The target was phosphoribosyl-ATP pyrophosphohydrolase from Psychrobacter.

Target sequence: MQPYVVPDSITDIANWFKTAKPEPTNKDVCTQIGCHYEEVYEMDVALYGHEPSHNGEIADWYKGDNISVVNVMQRMDKIELLDALCDQIVTATGVAYMMGFDIEAALKEVIRSNNSKMVKGKFEYDKNGKIQKPDSYSEPDLAPFIKQGE

Starting minibinder sequence: MTEVQKQAKELVKEAKKVLKYMEKKLKEAEENGDTLKASRLAFYMMFQKFNIRNAEALIESGDASEEAKEILKELKEAHEAIKAKAKEIVN

Predicted structure:
């Protein structure tokens, strides 16, 4: 018997990444780790304002050109990494629940916004490989999801 | 001794100097209760130790291929970036 699983948001996110990076390299993995730390830095900003923080510095290091991709990939414990990533999803959901946020609806809005970067099911990239924002892109509006009553 | 071995040996020497400097500053930060500085130093020290290990592997193998030269270049760039970060964190 499978435990109850919150709806297809994870699948939608994974499909977004499959569209954006159909054949990810080890460098792409390191870059994505850095992007993940950048989201933790954004939480620091939400809590304490724009200050230099270690999480932002870690994010920049993983995203940059000076990281040894070989060292990261060879020393990675994949089972522990997967467990940590699952725990991060669980604990982020916990923060949202305890704050009274409608995280499920908010996440769907974020997914809609990310999908609005596509035109005819495809991304367009600038000279540096960054996904461009077409005229059809619209930013997420999360204000409706921060009040769950009271 | 190959040119790769000579340069990797010099890199090991310089990288160990930076690592020793960072270890001293980490201990000072811990004694002063400066946990942010200590955490930042510990993070970059981990990657400096990786750079030293990889440079030592180049020395031991004697590999002088184009691949070995690219690895050495990557390690040198990482070392210089870590050296700069260490100075920034301490100052």

All structures and outcomes below were predicted computationally, and none was measured experimentally.

## Design 1: N51->T

N51, on binder helix 2, only grazed target N71. Bearing the N51->T substitution, the binder was predicted to bind more strongly than the starting design, and it became the incumbent. T51 hydrogen-bonded to target N71, suggesting that its hydroxyl was better placed than the amide. Elsewhere, binder E74 gained hydrogen bonds to the target backbone at V69 and V70, while binder K85 lost its salt bridge with target E57.

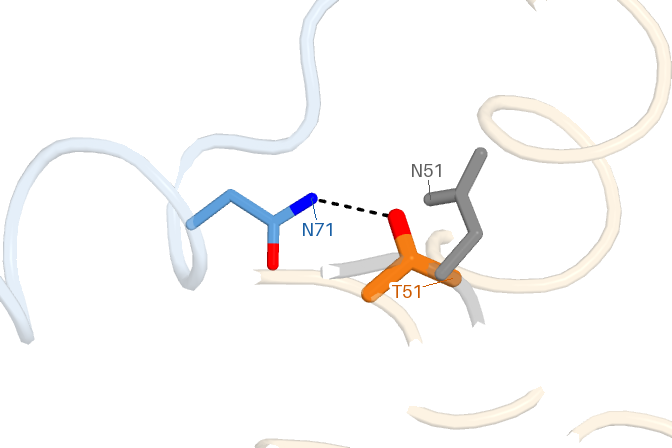
N51->T beside target N71, with the old side chain gray, the new one orange and the target residue blue. In every panel, a dashed line is a polar contact in that particular model; the description keeps to bonds found in a majority of the models.

## Design 2: Y44->N

Binder Y44, on helix 2, lay against target E57 and W61 and hydrogen-bonded to E57. With Y44->N, predicted binding fell sharply, and the incumbent stood. The complex could not be modelled reliably, perhaps because a small polar amide could not replace the ring's packing surface.

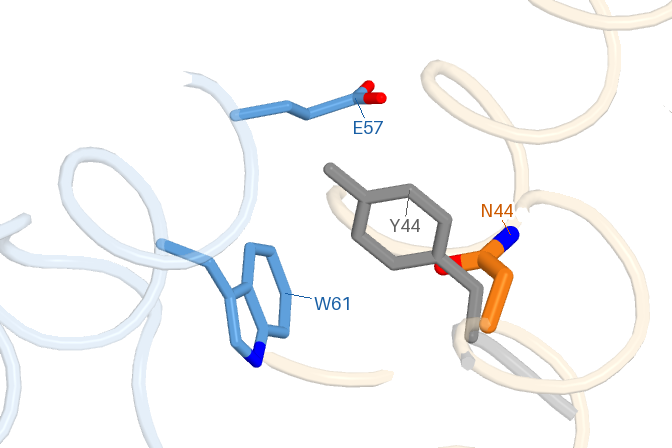
Y44->N with target E57 and W61, the variant overlaid on the earlier design's pose.

## Design 3: F47->V

Binder F47, on helix 2, nestled among target W61, Y62, I67, N71 and V72. The F47->V variant was expected to lose much of its affinity and was dropped. No dependable binding arrangement emerged; valine was probably too short to fill this largely hydrophobic site.

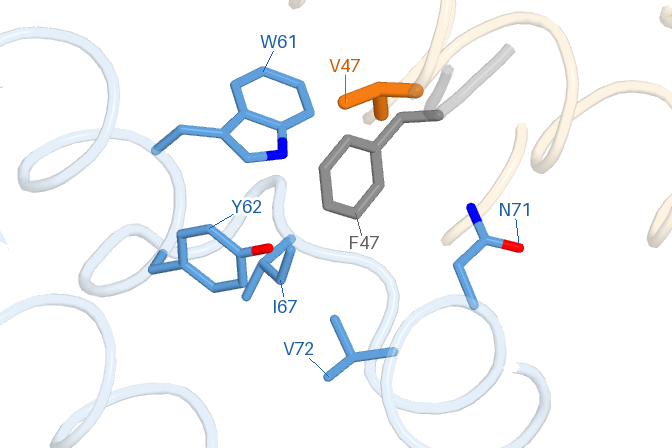
F47->V among target W61, Y62, I67, N71 and V72.

## Design 4: Y44->F

Y44->F removed the hydroxyl from the binder tyrosine that contacted target W61 and hydrogen-bonded to target E57. In a word, predicted binding was better, and the mutation joined T51 in the incumbent. F44 still rested on both target residues, implying that the ring mattered more than the hydrogen bond. Binder K85 regained its salt bridge with target E57, although binder I71 and E74 lost contacts with target V70.

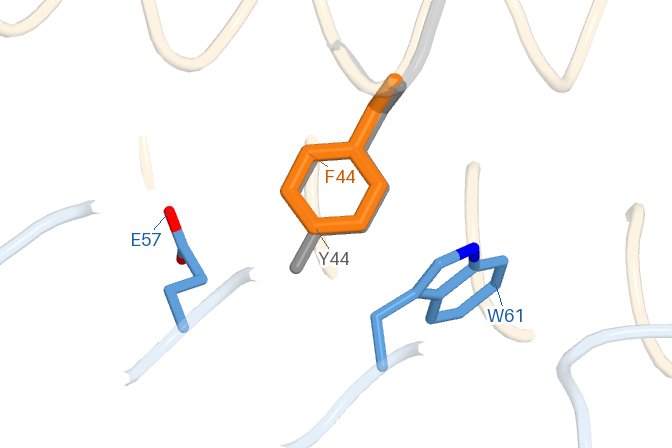
Y44->F beside target E57 and W61.

## Design 5: F43->L

Binder F43, on helix 2, contacted target H54, I58, W61 and Y62. Under F43->L, computed affinity moved steeply downward, so F43 was retained. The variant could not be placed with confidence. Leucine, though hydrophobic, presumably lacked the broad, flat face suited to these mostly aromatic neighbours.

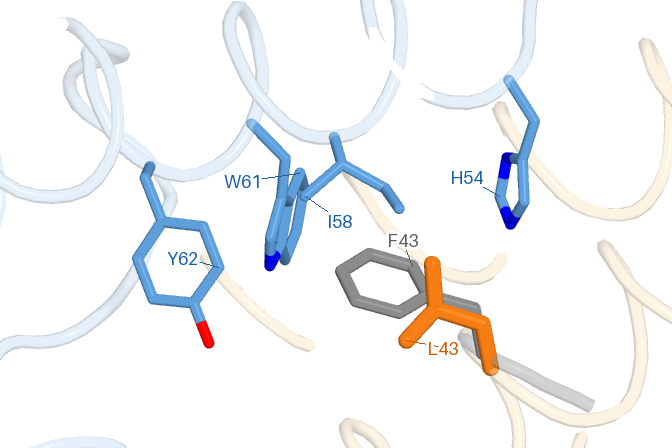
F43->L with target H54, I58, W61 and Y62, the variant overlaid on the earlier design's pose.

## Design 6: F44->I

Binder F44 rested on target E57 and W61. Bearing the F44->I substitution, the binder was predicted to bind far less strongly, and the incumbent remained. The bound structure was uncertain, but branched isoleucine plausibly fitted against the target tryptophan less well than either aromatic ring.

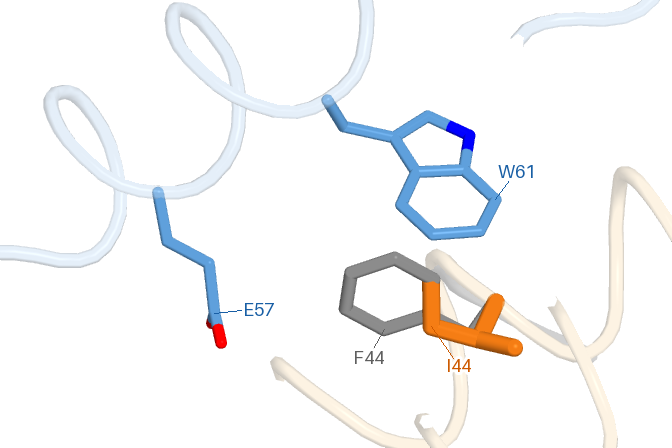
F44->I beside target E57 and W61.

## Design 7: N54->W

Binder N54, on helix 2, hydrogen-bonded to target N71. With N54->W, predicted binding stayed about level, and the mutation was not adopted. W54 leaned on target I67 and N71, while binder F47 shifted from those residues to target S68 and V69. The new packing may simply have offset the lost hydrogen bond and displaced contacts.

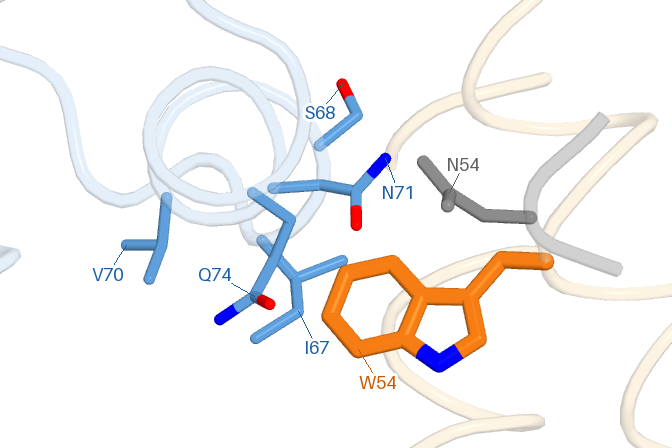
N54->W with target I67, S68, V70, N71 and Q74.

## Design 8: A78->S

Binder A78, on helix 3, lightly brushed target W61, N66, S68 and N71. The A78->S variant was expected to keep roughly the affinity of the incumbent, which stayed in place. S78 formed a hydrogen bond to the target backbone at N66, possibly only repaying the cost of removing water from its hydroxyl.

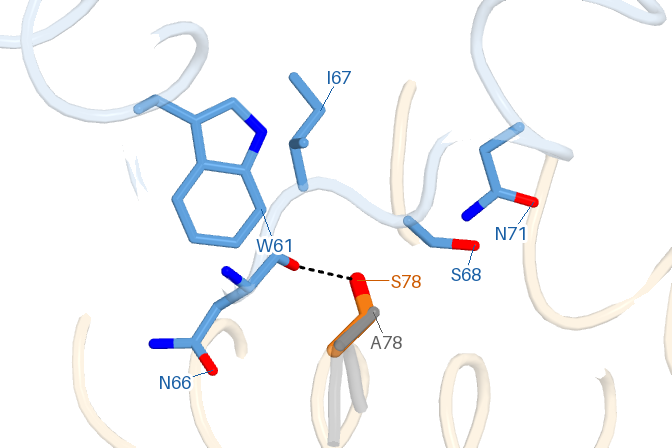
A78->S with target W61, N66, I67, S68 and N71.

## Design 9: E74->A

Binder E74, on helix 3, lay against S68 in a target loop. In short, predicted binding with E74->A was far worse, and E74 was kept. A74 made only glancing contact with target I67, suggesting that a longer side chain was needed to engage this loop.

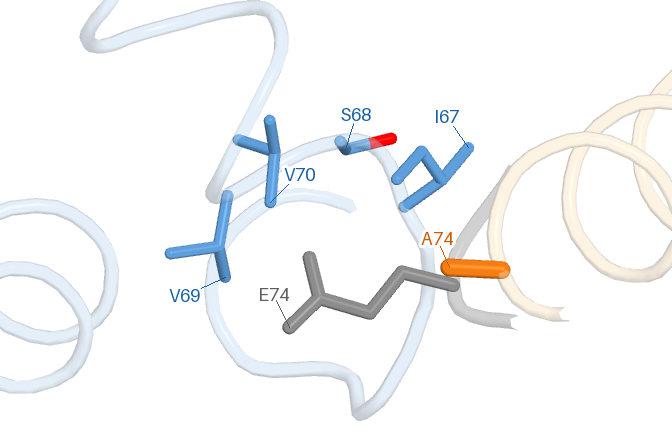
E74->A with target I67, S68, V69 and V70.

## Design 10: E74->L

E74->L replaced the same binder glutamate, next to target S68, with a larger hydrophobic residue than alanine. Under this mutation, computed affinity moved downward, and the incumbent held. L74 met target V70, while binder F47 traded target I67 for S68 and binder A81 left target N66. The milder loss than with alanine suggested that bulk helped but could not replace glutamate's polar end.

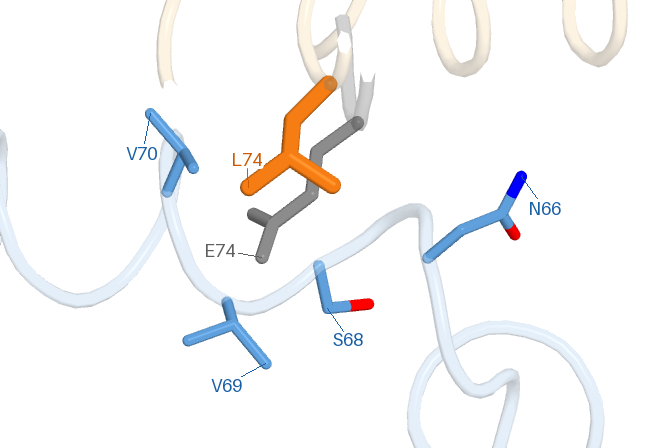
E74->L with target N66, S68, V69 and V70.

## Design 11: I71->F

Binder I71, on helix 3, scarcely reached target V70. Bearing the I71->F substitution, the binder was predicted to bind less strongly and was set aside. F71 found no consistent partner, and binder F47 and T51 lost their contacts with target N71. The larger ring may have altered how the binder sat.

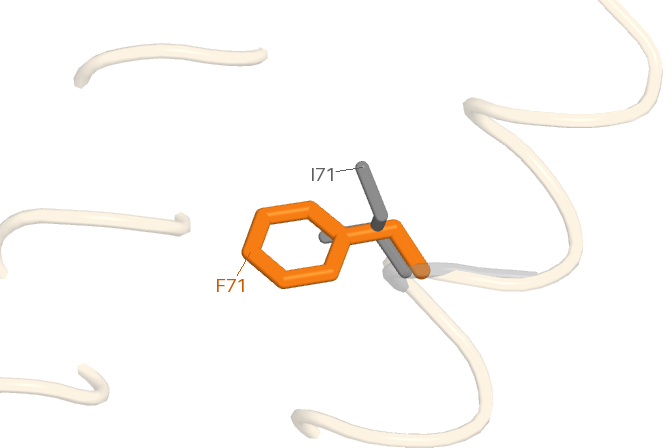
I71->F, with the old binder overlaid on the new pose and no target residue near enough to draw.

## Design 12: F50->L

Binder F50, on helix 2, packed against target N71 and R75. With F50->L, predicted binding essentially stayed put, and F50 remained. L50 touched the same target residues, so this position apparently did not require an aromatic ring.

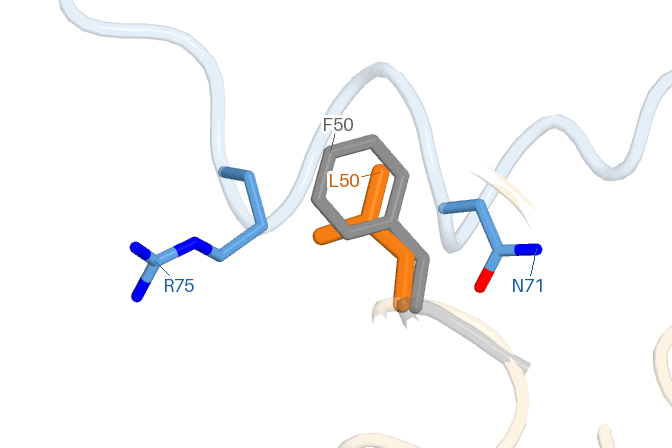
F50->L beside target N71 and R75.

## Design 13: R53->E

Binder R53, on helix 2, held its positive charge close to that of target R75. The R53->E variant was expected to gain affinity and became the incumbent. E53 formed a salt bridge with target R75, and turning repulsion into attraction was the likely benefit. Binder L36 also gained contact with target S53 and H54, and binder S39 hydrogen-bonded to that histidine. Binder F47 lost contact with target I67 and N71, and binder T51 lost its hydrogen bond to the latter.

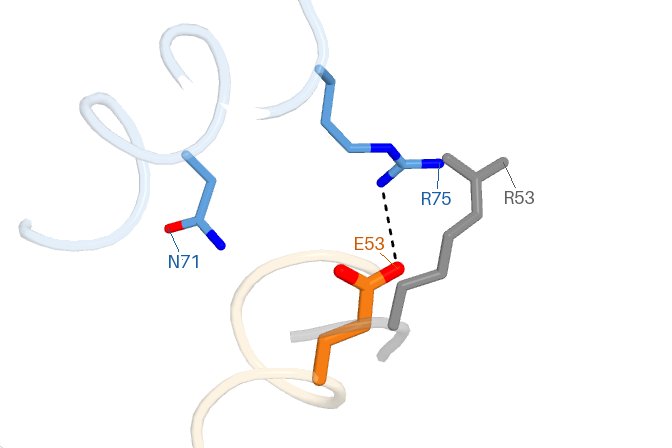
R53->E beside target N71 and R75.

## Design 14: N54->D + A78->Q

In the incumbent, binder N54 hydrogen-bonded to target N71, and binder A78 skimmed target N66, I67 and S68. In a word, predicted binding with N54->D + A78->Q was better, and both mutations were carried forward. D54 kept the hydrogen bond and added a salt bridge with target R75. Q78 lay against target W61 and S68, hydrogen-bonding to the target's S68 backbone and to N71. Charge pairing, glutamine's longer reach or both could have helped, since neither mutation was tested alone.

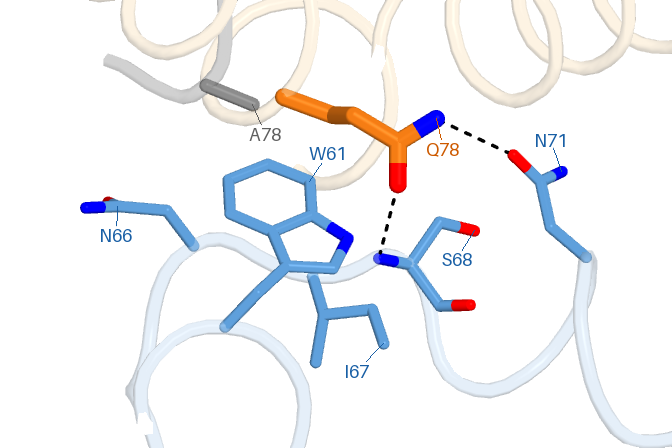
A78->Q with target W61, N66, I67, S68 and N71.

## Design 15: F44->V

Binder F44 still sat against target E57 and W61. Under F44->V, computed affinity moved far downward, and the mutation was rejected. V44 had no stable target contact, and binder L36 and S39 lost their hold on the target's S53–H54 stretch. Valine probably fell short of the surface the ring had covered, loosening this end of helix 2.

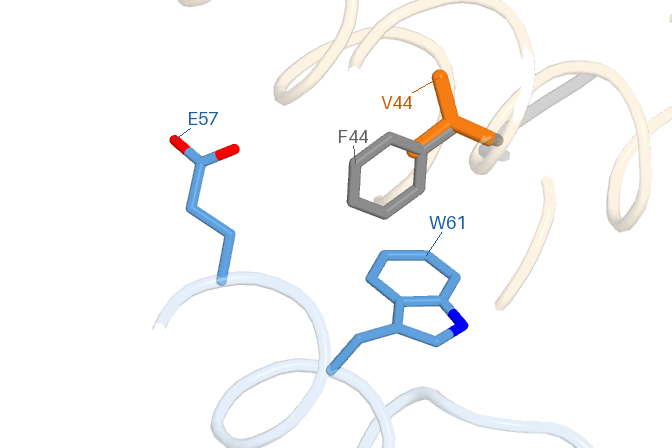
F44->V beside target E57 and W61.

## Design 16: F47->L

Binder F47 contacted target W61, Y62, I67 and V72. Put briefly, predicted binding with F47->L was much worse, leaving the incumbent unchanged. Of those partners, L47 kept only W61. Binder F43 also lost target Y62, and binder Q78 lost its hydrogen bond to target N71. Like valine, leucine seemed unable to fill the ring's place.

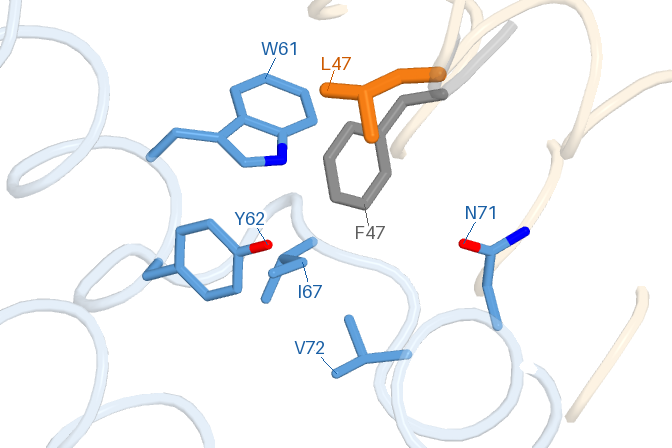
F47->L among target W61, Y62, I67, N71 and V72.

## The best design

Design 14, carrying Y44->F + N51->T + R53->E + N54->D + A78->Q, was the best overall. It was predicted to bind far better than the starting design, with a confidently modelled interface.

Final sequence: MTEVQKQAKELVKEAKKVLKYMEKKLKEAEENGDTLKASRLAFFMMFQKFTIEDAEALIESGDASEEAKEILKELKEQHEAIKAKAKEIVN

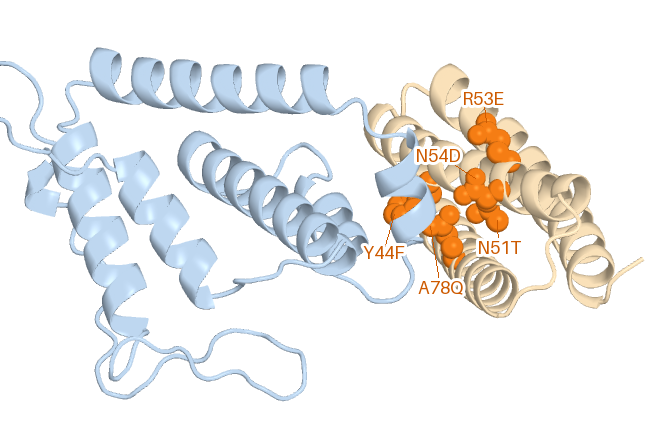
The final complex, with the target pale blue, the binder pale orange and side chains differing from the start shown as orange spheres.

## What the predictions favored

The predictions favored an aromatic core on binder helix 2, with F43, F44 and F47 gathered around target W61. Every non-aromatic replacement tried there caused a large predicted loss, and phenylalanine outperformed tyrosine at 44. Binder position 50, by contrast, tolerated leucine.

Around this core, they favored complementary charges: binder E53 and D54 faced target R75, while binder R40 and K85 paired with target E57. Threonine was preferred to asparagine at binder position 51, although its hydrogen bond did not persist. On helix 3, the long polar side chains of binder E74 and Q78 hydrogen-bonded to the target's S68–N71 segment, with D54 and Q78 supported only as a pair.

The changes to avoid, by these predictions, were removing a core ring, placing positive charge beside target R75, replacing binder E74 with a nonpolar residue, and enlarging binder I71 to phenylalanine.